Side-chain preferences of an antibody Fv modelled against a PqqD family protein

A helical glutamate stood out in the site on the target, a PqqD family protein from the PVC group, because the starting antibody met both its side chain and its backbone. Every structure and binding outcome described here came from prediction, and nothing was measured.

Target sequence: MRGRYFVTEKDPRYRRAASAVKRSVAGEVFLVPVTNGVADVMSLYVLNPTAEVIWDLLEEPRSLNEICEHIRQVTGEAGAHVREDCCNFLNQLEELGLVERA

Starting Fv: VH: EVQLQQSGAELVRAGSSVKMSCKASGYNFLGAFMNWVKQRPGQGLEWIGYIVPLNGKTKYNEKFKGKTTLTVDKSSSTAYMQLRSLTSEDSAVYFCARQGLGFQPKGLDYWGQGTTLTVSS VL: DISMTQGTSSLSARLGDRVTISCRASQDIYNWLNWYQQKPDGTVSLLIYYANKLQSGVPSRFSGSGSGTDYSLTISTLEQEDIATYFCQQDYSKPYTFGGGTKLEIK

A model of the two together, with the target as the first chain:
Amino acid sequence: MRGRYFVTEKDPRYRRAASAVKRSVAGEVFLVPVTNGVADVMSLYVLNPTAEVIWDLLEEPRSLNEICEHIRQVTGEAGAHVREDCCNFLNQLEELGLVERA
Amino acid sequence: EVQLQQSGAELVRAGSSVKMSCKASGYNFLGAFMNWVKQRPGQGLEWIGYIVPLNGKTKYNEKFKGKTTLTVDKSSSTAYMQLRSLTSEDSAVYFCARQGLGFQPKGLDYWGQGTTLTVSS
Amino acid sequence: DISMTQGTSSLSARLGDRVTISCRASQDIYNWLNWYQQKPDGTVSLLIYYANKLQSGVPSRFSGSGSGTDYSLTISTLEQEDIATYFCQQDYSKPYTFGGGTKLEIK
Repeated sequence: MRGRYFVTEKDPRYRRAASAVKRSVAGEVFLVPVTNGVADVMSLYVLNPTAEVIWDLLEEPRSLNEICEHIRQVTGEAGAHVREDCCNFLNQLEELGLVERA
Repeated sequence: EVQLQQSGAELVRAGSSVKMSCKASGYNFLGAFMNWVKQRPGQGLEWIGYIVPLNGKTKYNEKFKGKTTLTVDKSSSTAYMQLRSLTSEDSAVYFCARQGLGFQPKGLDYWGQGTTLTVSS
Repeated sequence: DISMTQGTSSLSARLGDRVTISCRASQDIYNWLNWYQQKPDGTVSLLIYYANKLQSGVPSRFSGSGSGTDYSLTISTLEQEDIATYFCQQDYSKPYTFGGGTKLEIK
């Protein structure tokens, strides 16, 4: 259990802050925010396969470590860049108001 | 075709303020961030900050806090940068640049042509 | 702040030469490194993002490489239109920061 406290202290949690729907257009997946039951098609956000998995994981609140662990499992990637890429994506969604710290 | 069209050159007196514009076309203005970059002769490039057009949220380089205000007009797809309390150090070319969004960083993928600001004493 | 160092401020090469421009970050930036070209008329364009990904519309003679703190831009076969100043930039940590630039001239 050594190091678990450090991971928890540096392990922010995330949850969806707004409703959004996924759309597939010409083979690309988009995230479209929904406000008051109306999709805002002018606010499209492109999801690659990894980003789509992260969005799907956030149907429930998740910690950064939980997200990274799942991404490593499904992609087979093991580099330190996984955490940094996940942080980047979550920060973008946070800036857009689609995700928030729990 | 993505285009960022910036407002024309400005000649202003020290101590005054200036507001310059960056009109975006050819993409969803609300689906990307808009950055601003300063270039002084011989000083290279400095990142000023960005604005999130969707909600007006801003992030500033600490060097430019208090000097700079970033705003947007969603209806005209236009970003603005105001500089206040101008000095000769503010004489530079200012670029707007789009930050593409995605799982991995995409850099500043489209740039405006630049606005030259000259501050006279 | 993460400082970005381009060790060469000016570089001359002949048409057809292979040219490599280096960039060093003061800490690991996890491939969050971009390369920009500024033409003599002042226009700026993205060449490479995420260390080694070629921006759409950029000729394939441009490539990026490196990891950690050390990164490079390579032009495999120098052409006349490649006369420009080249900047590296990190977007790992705010503030985003640029290298000092490398001015490329053809002799």

Antibody residues are marked HC (heavy chain) or LC (light chain) and numbered sequentially along each chain; unmarked residues belong to the target. The glutamate, E95, lay against HC F33 and CDR-H2. CDR-H3 reached Y45 and a largely nonpolar patch around I54 and F89, while light-chain aromatics covered E84 and D85. Each variant was built on the running best and compared with it.

1. HC G31A changed a glycine that grazed L44, and HC K106R a lysine without steady target contact. The variant came out ahead in the prediction and became the running best. HC A31 packed against L44, whereas HC R106 still made no lasting contact. The added methyl group was the more visible explanation, although the replacements were not tested separately.

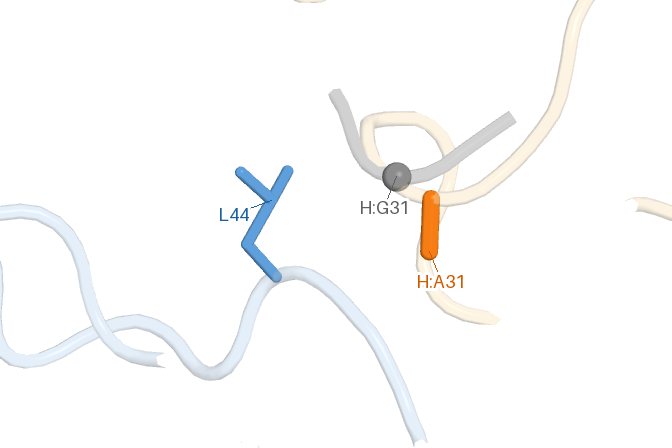
HC G31A beside target L44, with the old side chain in gray, the new one in orange and target residues in blue. These views use one predicted model apiece and draw its polar contacts as dashes; only those that persist from model to model count as bonds in the text.

2. HC A31D replaced the alanine resting on L44, and HC K57V a lysine that packed against E95 and formed a salt bridge with it. Predicted binding was far weaker, and no reliable pose emerged. A carboxylate beside a leucine and the loss of a positive charge beside a glutamate were both plausible causes.

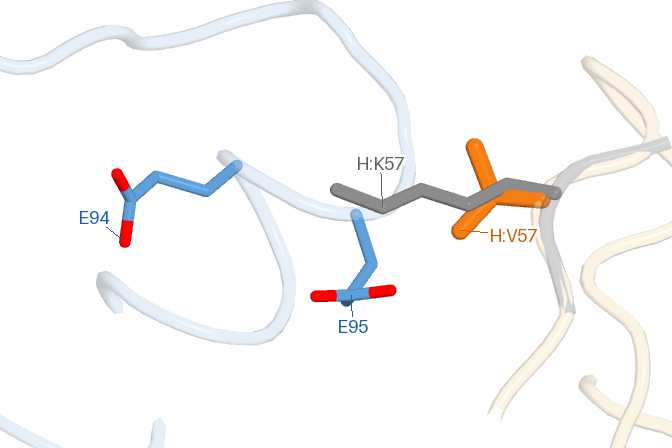
HC K57V near target E94 and E95, with the variant superimposed on the earlier design's pose.

3. HC K57Y alone exchanged the same salt-bridging lysine for an aromatic residue. This variant fell far behind in the prediction and could not be placed confidently on the target. A single change at this position was therefore enough to unsettle the model, probably because tyrosine lacked the charge and flexibility suited to E95.

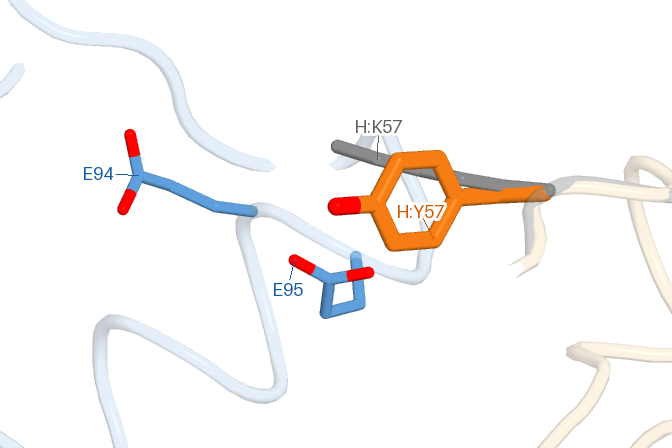
HC K57Y near target E94 and E95, overlaid on the pose of the earlier design.

4. HC K57R again replaced the lysine at E95, while LC W32Y replaced a tryptophan that packed on E84 and N88 and hydrogen-bonded to D85. Predicted binding was stronger, and both were carried forward. HC R57 hydrogen-bonded to the backbone of E94 and E95 in place of the salt bridge. LC Y32 kept the tryptophan's contacts and added hydrogen bonds to the backbone of E84 and D85. Nearby, the HC F103 main chain bonded to N88 and HC Q104 packed on D85, though LC Y92 lost its hydrogen bond to E84. Either new side chain may have helped by anchoring to the target's backbone.

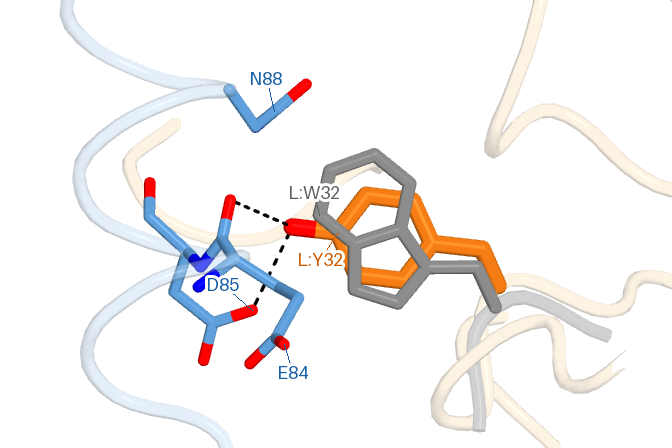
LC W32Y with target E84, D85 and N88.

5. HC N28L replaced an asparagine that touched M42 and hydrogen-bonded to the S43 backbone. HC F103M replaced the ring lying against T50, I54, D85, C86 and F89. The prediction put this variant far behind, without a dependable pose. Leucine could not supply the side-chain hydrogen bond, and flexible methionine may have filled the ring's place poorly, but their effects could not be separated.

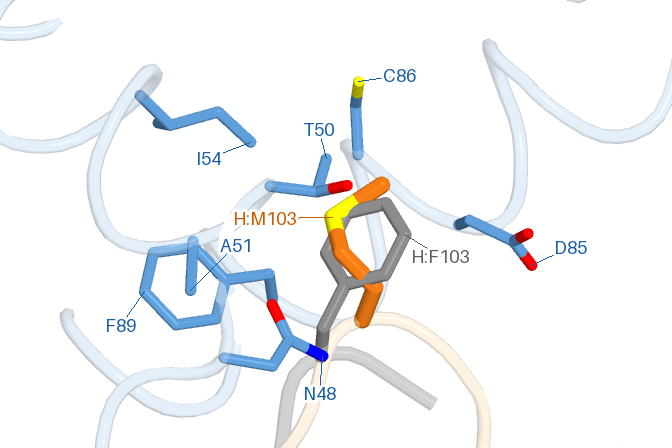
HC F103M among target residues including T50, I54, D85, C86 and F89.

6. HC R57I changed the arginine bonded to the E94 and E95 backbone, and LC Y30R a tyrosine packed on H81 and E84. Predicted binding weakened greatly. LC R30 retained the packing and gained a salt bridge with E84, but HC I57 scarcely reached E95, and HC K59 lost its own salt bridge to that residue. The loosened hold on E95 was the likelier cause, in keeping with variant 3.

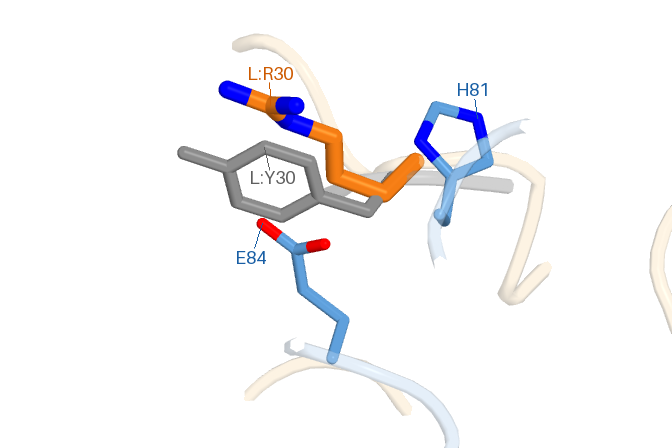
LC Y30R next to target H81 and E84.

7. HC Y50F removed the hydroxyl from a tyrosine that packed on and hydrogen-bonded to E95, and LC N31D changed an asparagine touching H81. The variant came out about level in the prediction, so the running best stood. HC F50 kept only the packing, LC D31 added a hydrogen bond to H81, and LC Y50 no longer packed on D85. The gains and losses may have cancelled, or each may have mattered little.

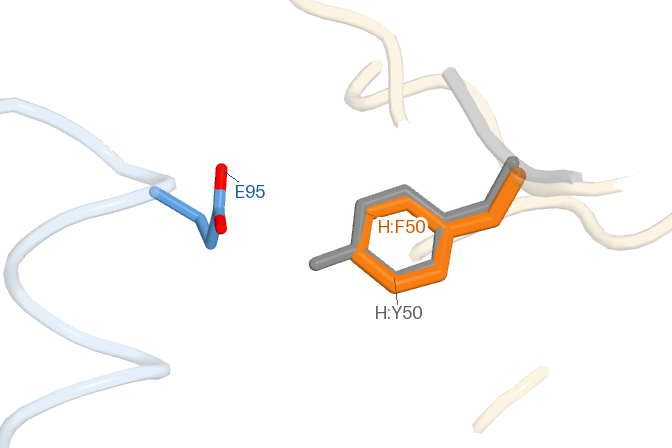
HC Y50F beside target E95.

8. HC L101I altered a leucine packed against Y45, Q92 and L96, and HC G102I a glycine whose main chain hydrogen-bonded to Y45, N88 and Q92. Predicted binding was much weaker, and the pose was uncertain. Adjacent β-branched residues would restrict the loop's conformation, and may have kept its backbone from lying so close to the target.

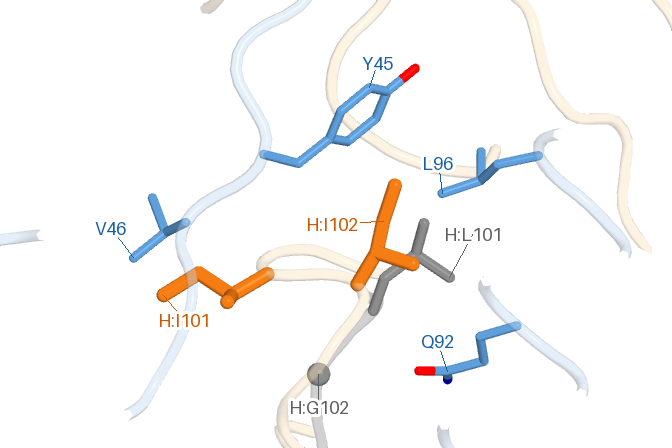
HC L101I and HC G102I with target Y45, V46, Q92 and L96.

9. HC A31S changed the alanine against L44, and HC G102T the glycine bonded to Y45, N88 and Q92. The pair finished far behind in the prediction. HC S31 only brushed L44 and Y45, and HC T102 kept just the bond to Q92. The hydrogen bond from HC Y50 to E95 and some packing on H81 and D85 also disappeared, despite new light-chain contacts with E84 and D85. Together with variant 8, this suggested little room for a branched side chain at HC 102, although the serine may have contributed.

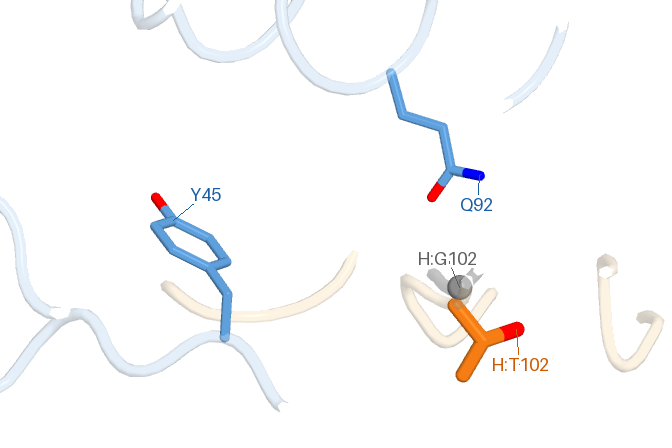
HC G102T near target Y45 and Q92.

10. HC R57S shortened the arginine that held E94 and E95, and HC P105E replaced a proline in marginal contact with N88. Predicted binding dropped sharply, and no trustworthy pose was obtained. Serine lacked the arginine's reach and charge, while the glutamate may have loosened CDR-H3 or been repelled by the acidic helix.

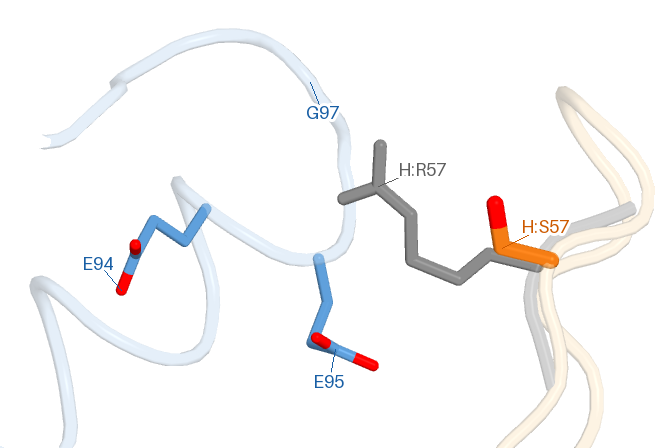
HC R57S near target E94, E95 and G97, with the variant placed on the earlier design's pose.

11. HC V52I alone enlarged a valine that packed on E95 and L96. It came out behind in the prediction. HC I52 packed on E95 only, and packing was lost between HC F33 and E95, HC Q104 and D85, and LC Y32 and E84, although HC P105 now rested on N88. The extra carbon seemed to shift the fit across the interface, implying a tight space.

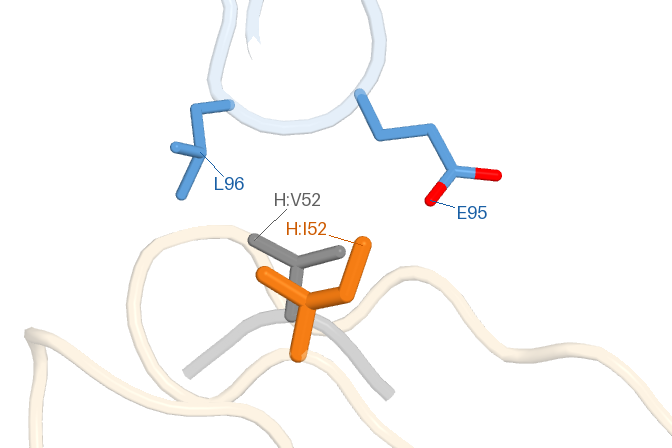
HC V52I with target E95 and L96.

12. HC F103Y added a hydroxyl to the ring packed against T50, I54, D85, C86 and F89, at a position whose main chain bonded to N88. Predicted binding strengthened, and this variant became the running best. HC Y103 preserved those contacts and gained a main-chain hydrogen bond to Y45. The hydroxyl had no evident bonding partner, so the contacts explained the gain only partly; the loop may have been seated better.

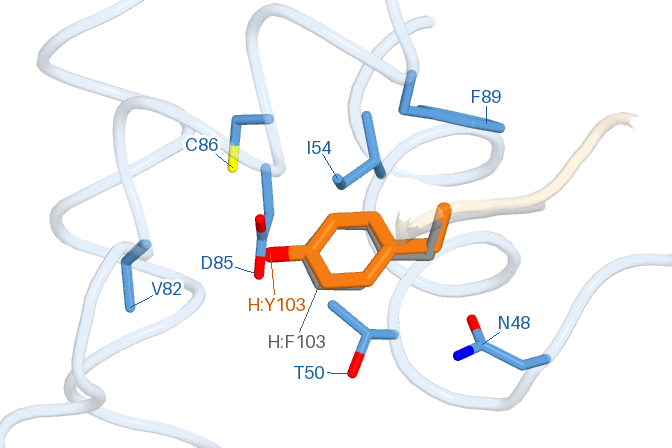
HC F103Y surrounded by target residues including T50, I54, V82, C86 and F89.

13. HC N28T replaced the asparagine contacting M42 and the S43 backbone, and HC L101Q the leucine against Y45, Q92 and L96. The running best stayed ahead in the prediction. HC T28 packed along M42, S43 and L44 and bonded to the L44 backbone, but HC Q101 packed only on Y45. HC A31 and HC L54 left L44, and HC G102 lost its bond to N88. A polar amide probably suited the leucine's nonpolar surroundings poorly, and any effect of the threonine remained unresolved.

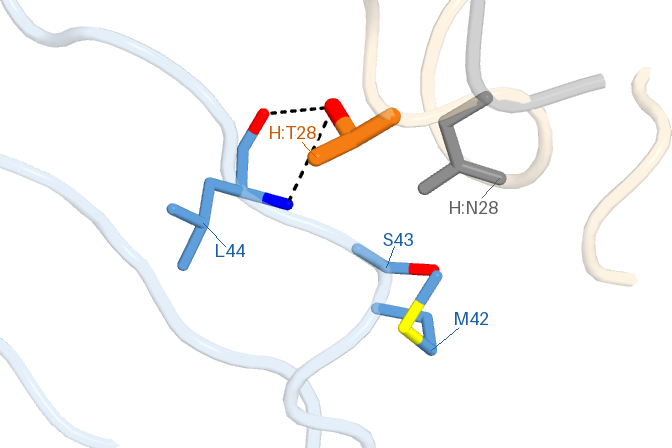
HC N28T alongside target M42, S43 and L44.

14. HC V52M put a longer, unbranched side chain in place of the valine, which in the running best packed on E95. Predicted binding was far weaker, with no convincing pose. Since isoleucine had cost less, the result suggested that crowding at this position increased with side-chain length.

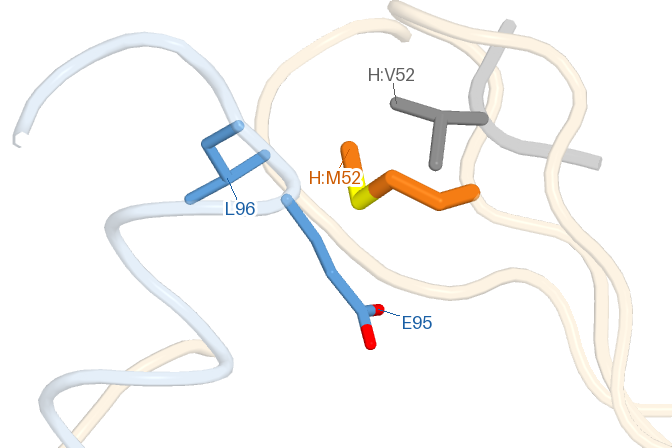
HC V52M beside target E95 and L96.

15. HC L101Q, at the leucine touching Y45, Q92 and L96, was combined with LC N31L, at the asparagine touching H81. The variant trailed in the prediction. HC Q101 again packed only on Y45, and LC L31 made no steady contact. HC G102 lost its bonds to Y45 and N88 and HC L54 left L44, while LC Y92 regained a hydrogen bond to E84. The leucine may thus have helped position the neighbouring glycine.

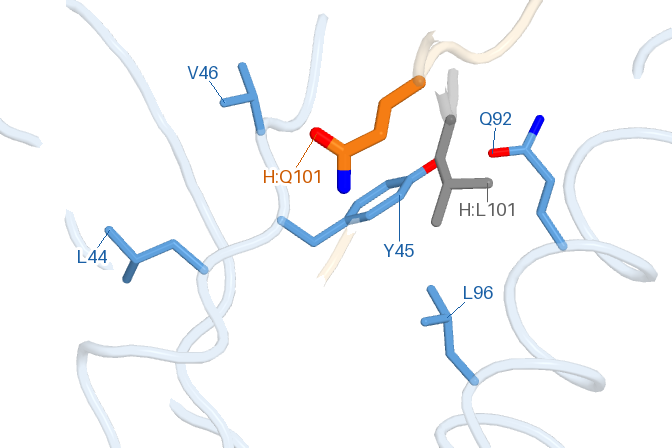
HC L101Q with target L44, Y45, V46, Q92 and L96.

16. HC G26L changed a glycine with no steady target contact, and HC L101Q again replaced the leucine against Y45, Q92 and L96. Predicted binding was weaker. HC L26 stayed off the target, and HC Q101 packed on Y45 alone. CDR-H1 also shifted: HC N28 exchanged M42 and S43 for the L44 backbone, HC L30 met S43, and HC A31 left L44. Similar losses with different partners implicated the glutamine, though it was never tested alone.

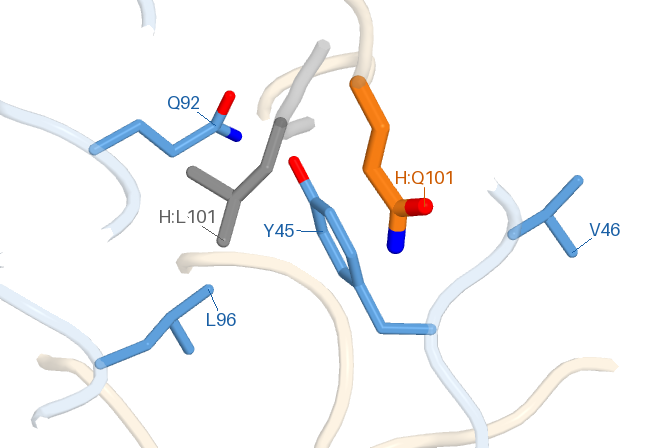
HC L101Q near target Y45, V46, Q92 and L96.

17. HC Q104L replaced a glutamine that packed on and hydrogen-bonded to D85, and LC Y92R a tyrosine lying against E84. This combination came out behind in the prediction. HC L104 kept only the packing, and LC R92 traded packing for a salt bridge with E84. HC N28 and HC A31 also lost their contacts with M42, S43 and L44. The new ion pair apparently did not compensate for these losses.

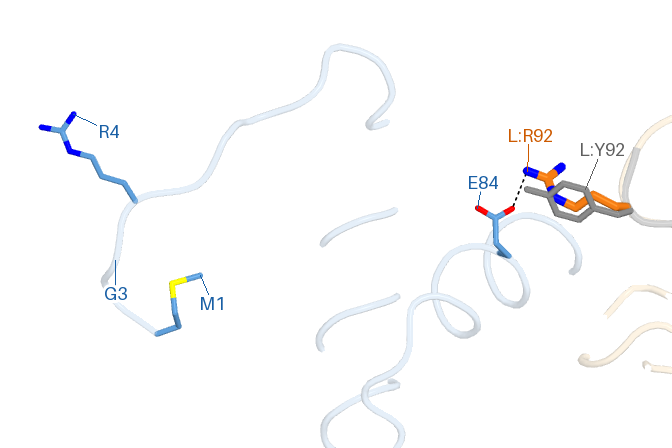
LC Y92R with target E84, M1, G3 and R4.

The best design overall was variant 12, which carried HC G31A, HC K57R, HC F103Y, HC K106R and LC W32Y. Its predicted binding was far stronger than that of the starting Fv, and its interface was modelled with confidence.

Final Fv: VH: EVQLQQSGAELVRAGSSVKMSCKASGYNFLAAFMNWVKQRPGQGLEWIGYIVPLNGRTKYNEKFKGKTTLTVDKSSSTAYMQLRSLTSEDSAVYFCARQGLGYQPRGLDYWGQGTTLTVSS VL: DISMTQGTSSLSARLGDRVTISCRASQDIYNYLNWYQQKPDGTVSLLIYYANKLQSGVPSRFSGSGSGTDYSLTISTLEQEDIATYFCQQDYSKPYTFGGGTKLEIK

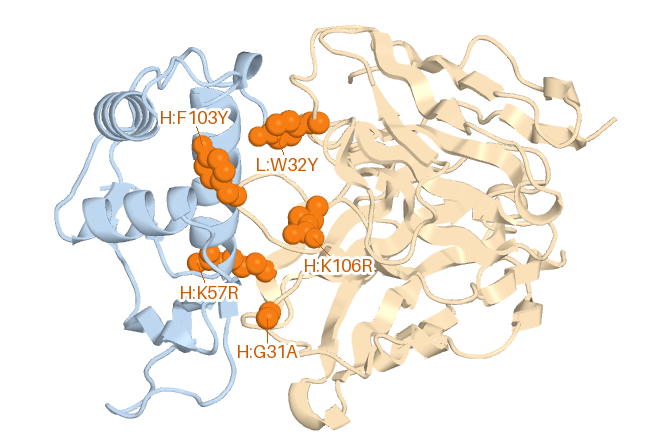
The final complex, with the target in pale blue, the antibody in pale orange and side chains that differ from the start as orange spheres.

At the centre of this site, the predictions favored leucine at HC 101 against Y45, Q92 and L96, glycine at HC 102 for close main-chain hydrogen bonding, and an aromatic ring at HC 103, with tyrosine preferred to phenylalanine. Around E95 they favored a long, positively charged side chain at HC 57, arginine in the best design, and a compact valine at HC 52. The best design also met L44 with alanine at HC 31, and E84 and D85 with tyrosine at LC 32 and glutamine at HC 104, though these were changed only in pairs.

The predictions argued against uncharged residues at HC 57 and larger ones at HC 52 and, less directly, against branching at HC 102 and polar residues at HC 31 or HC 101. New salt bridges to E84 did not rescue variants that gave up packing or hydrogen bonds elsewhere.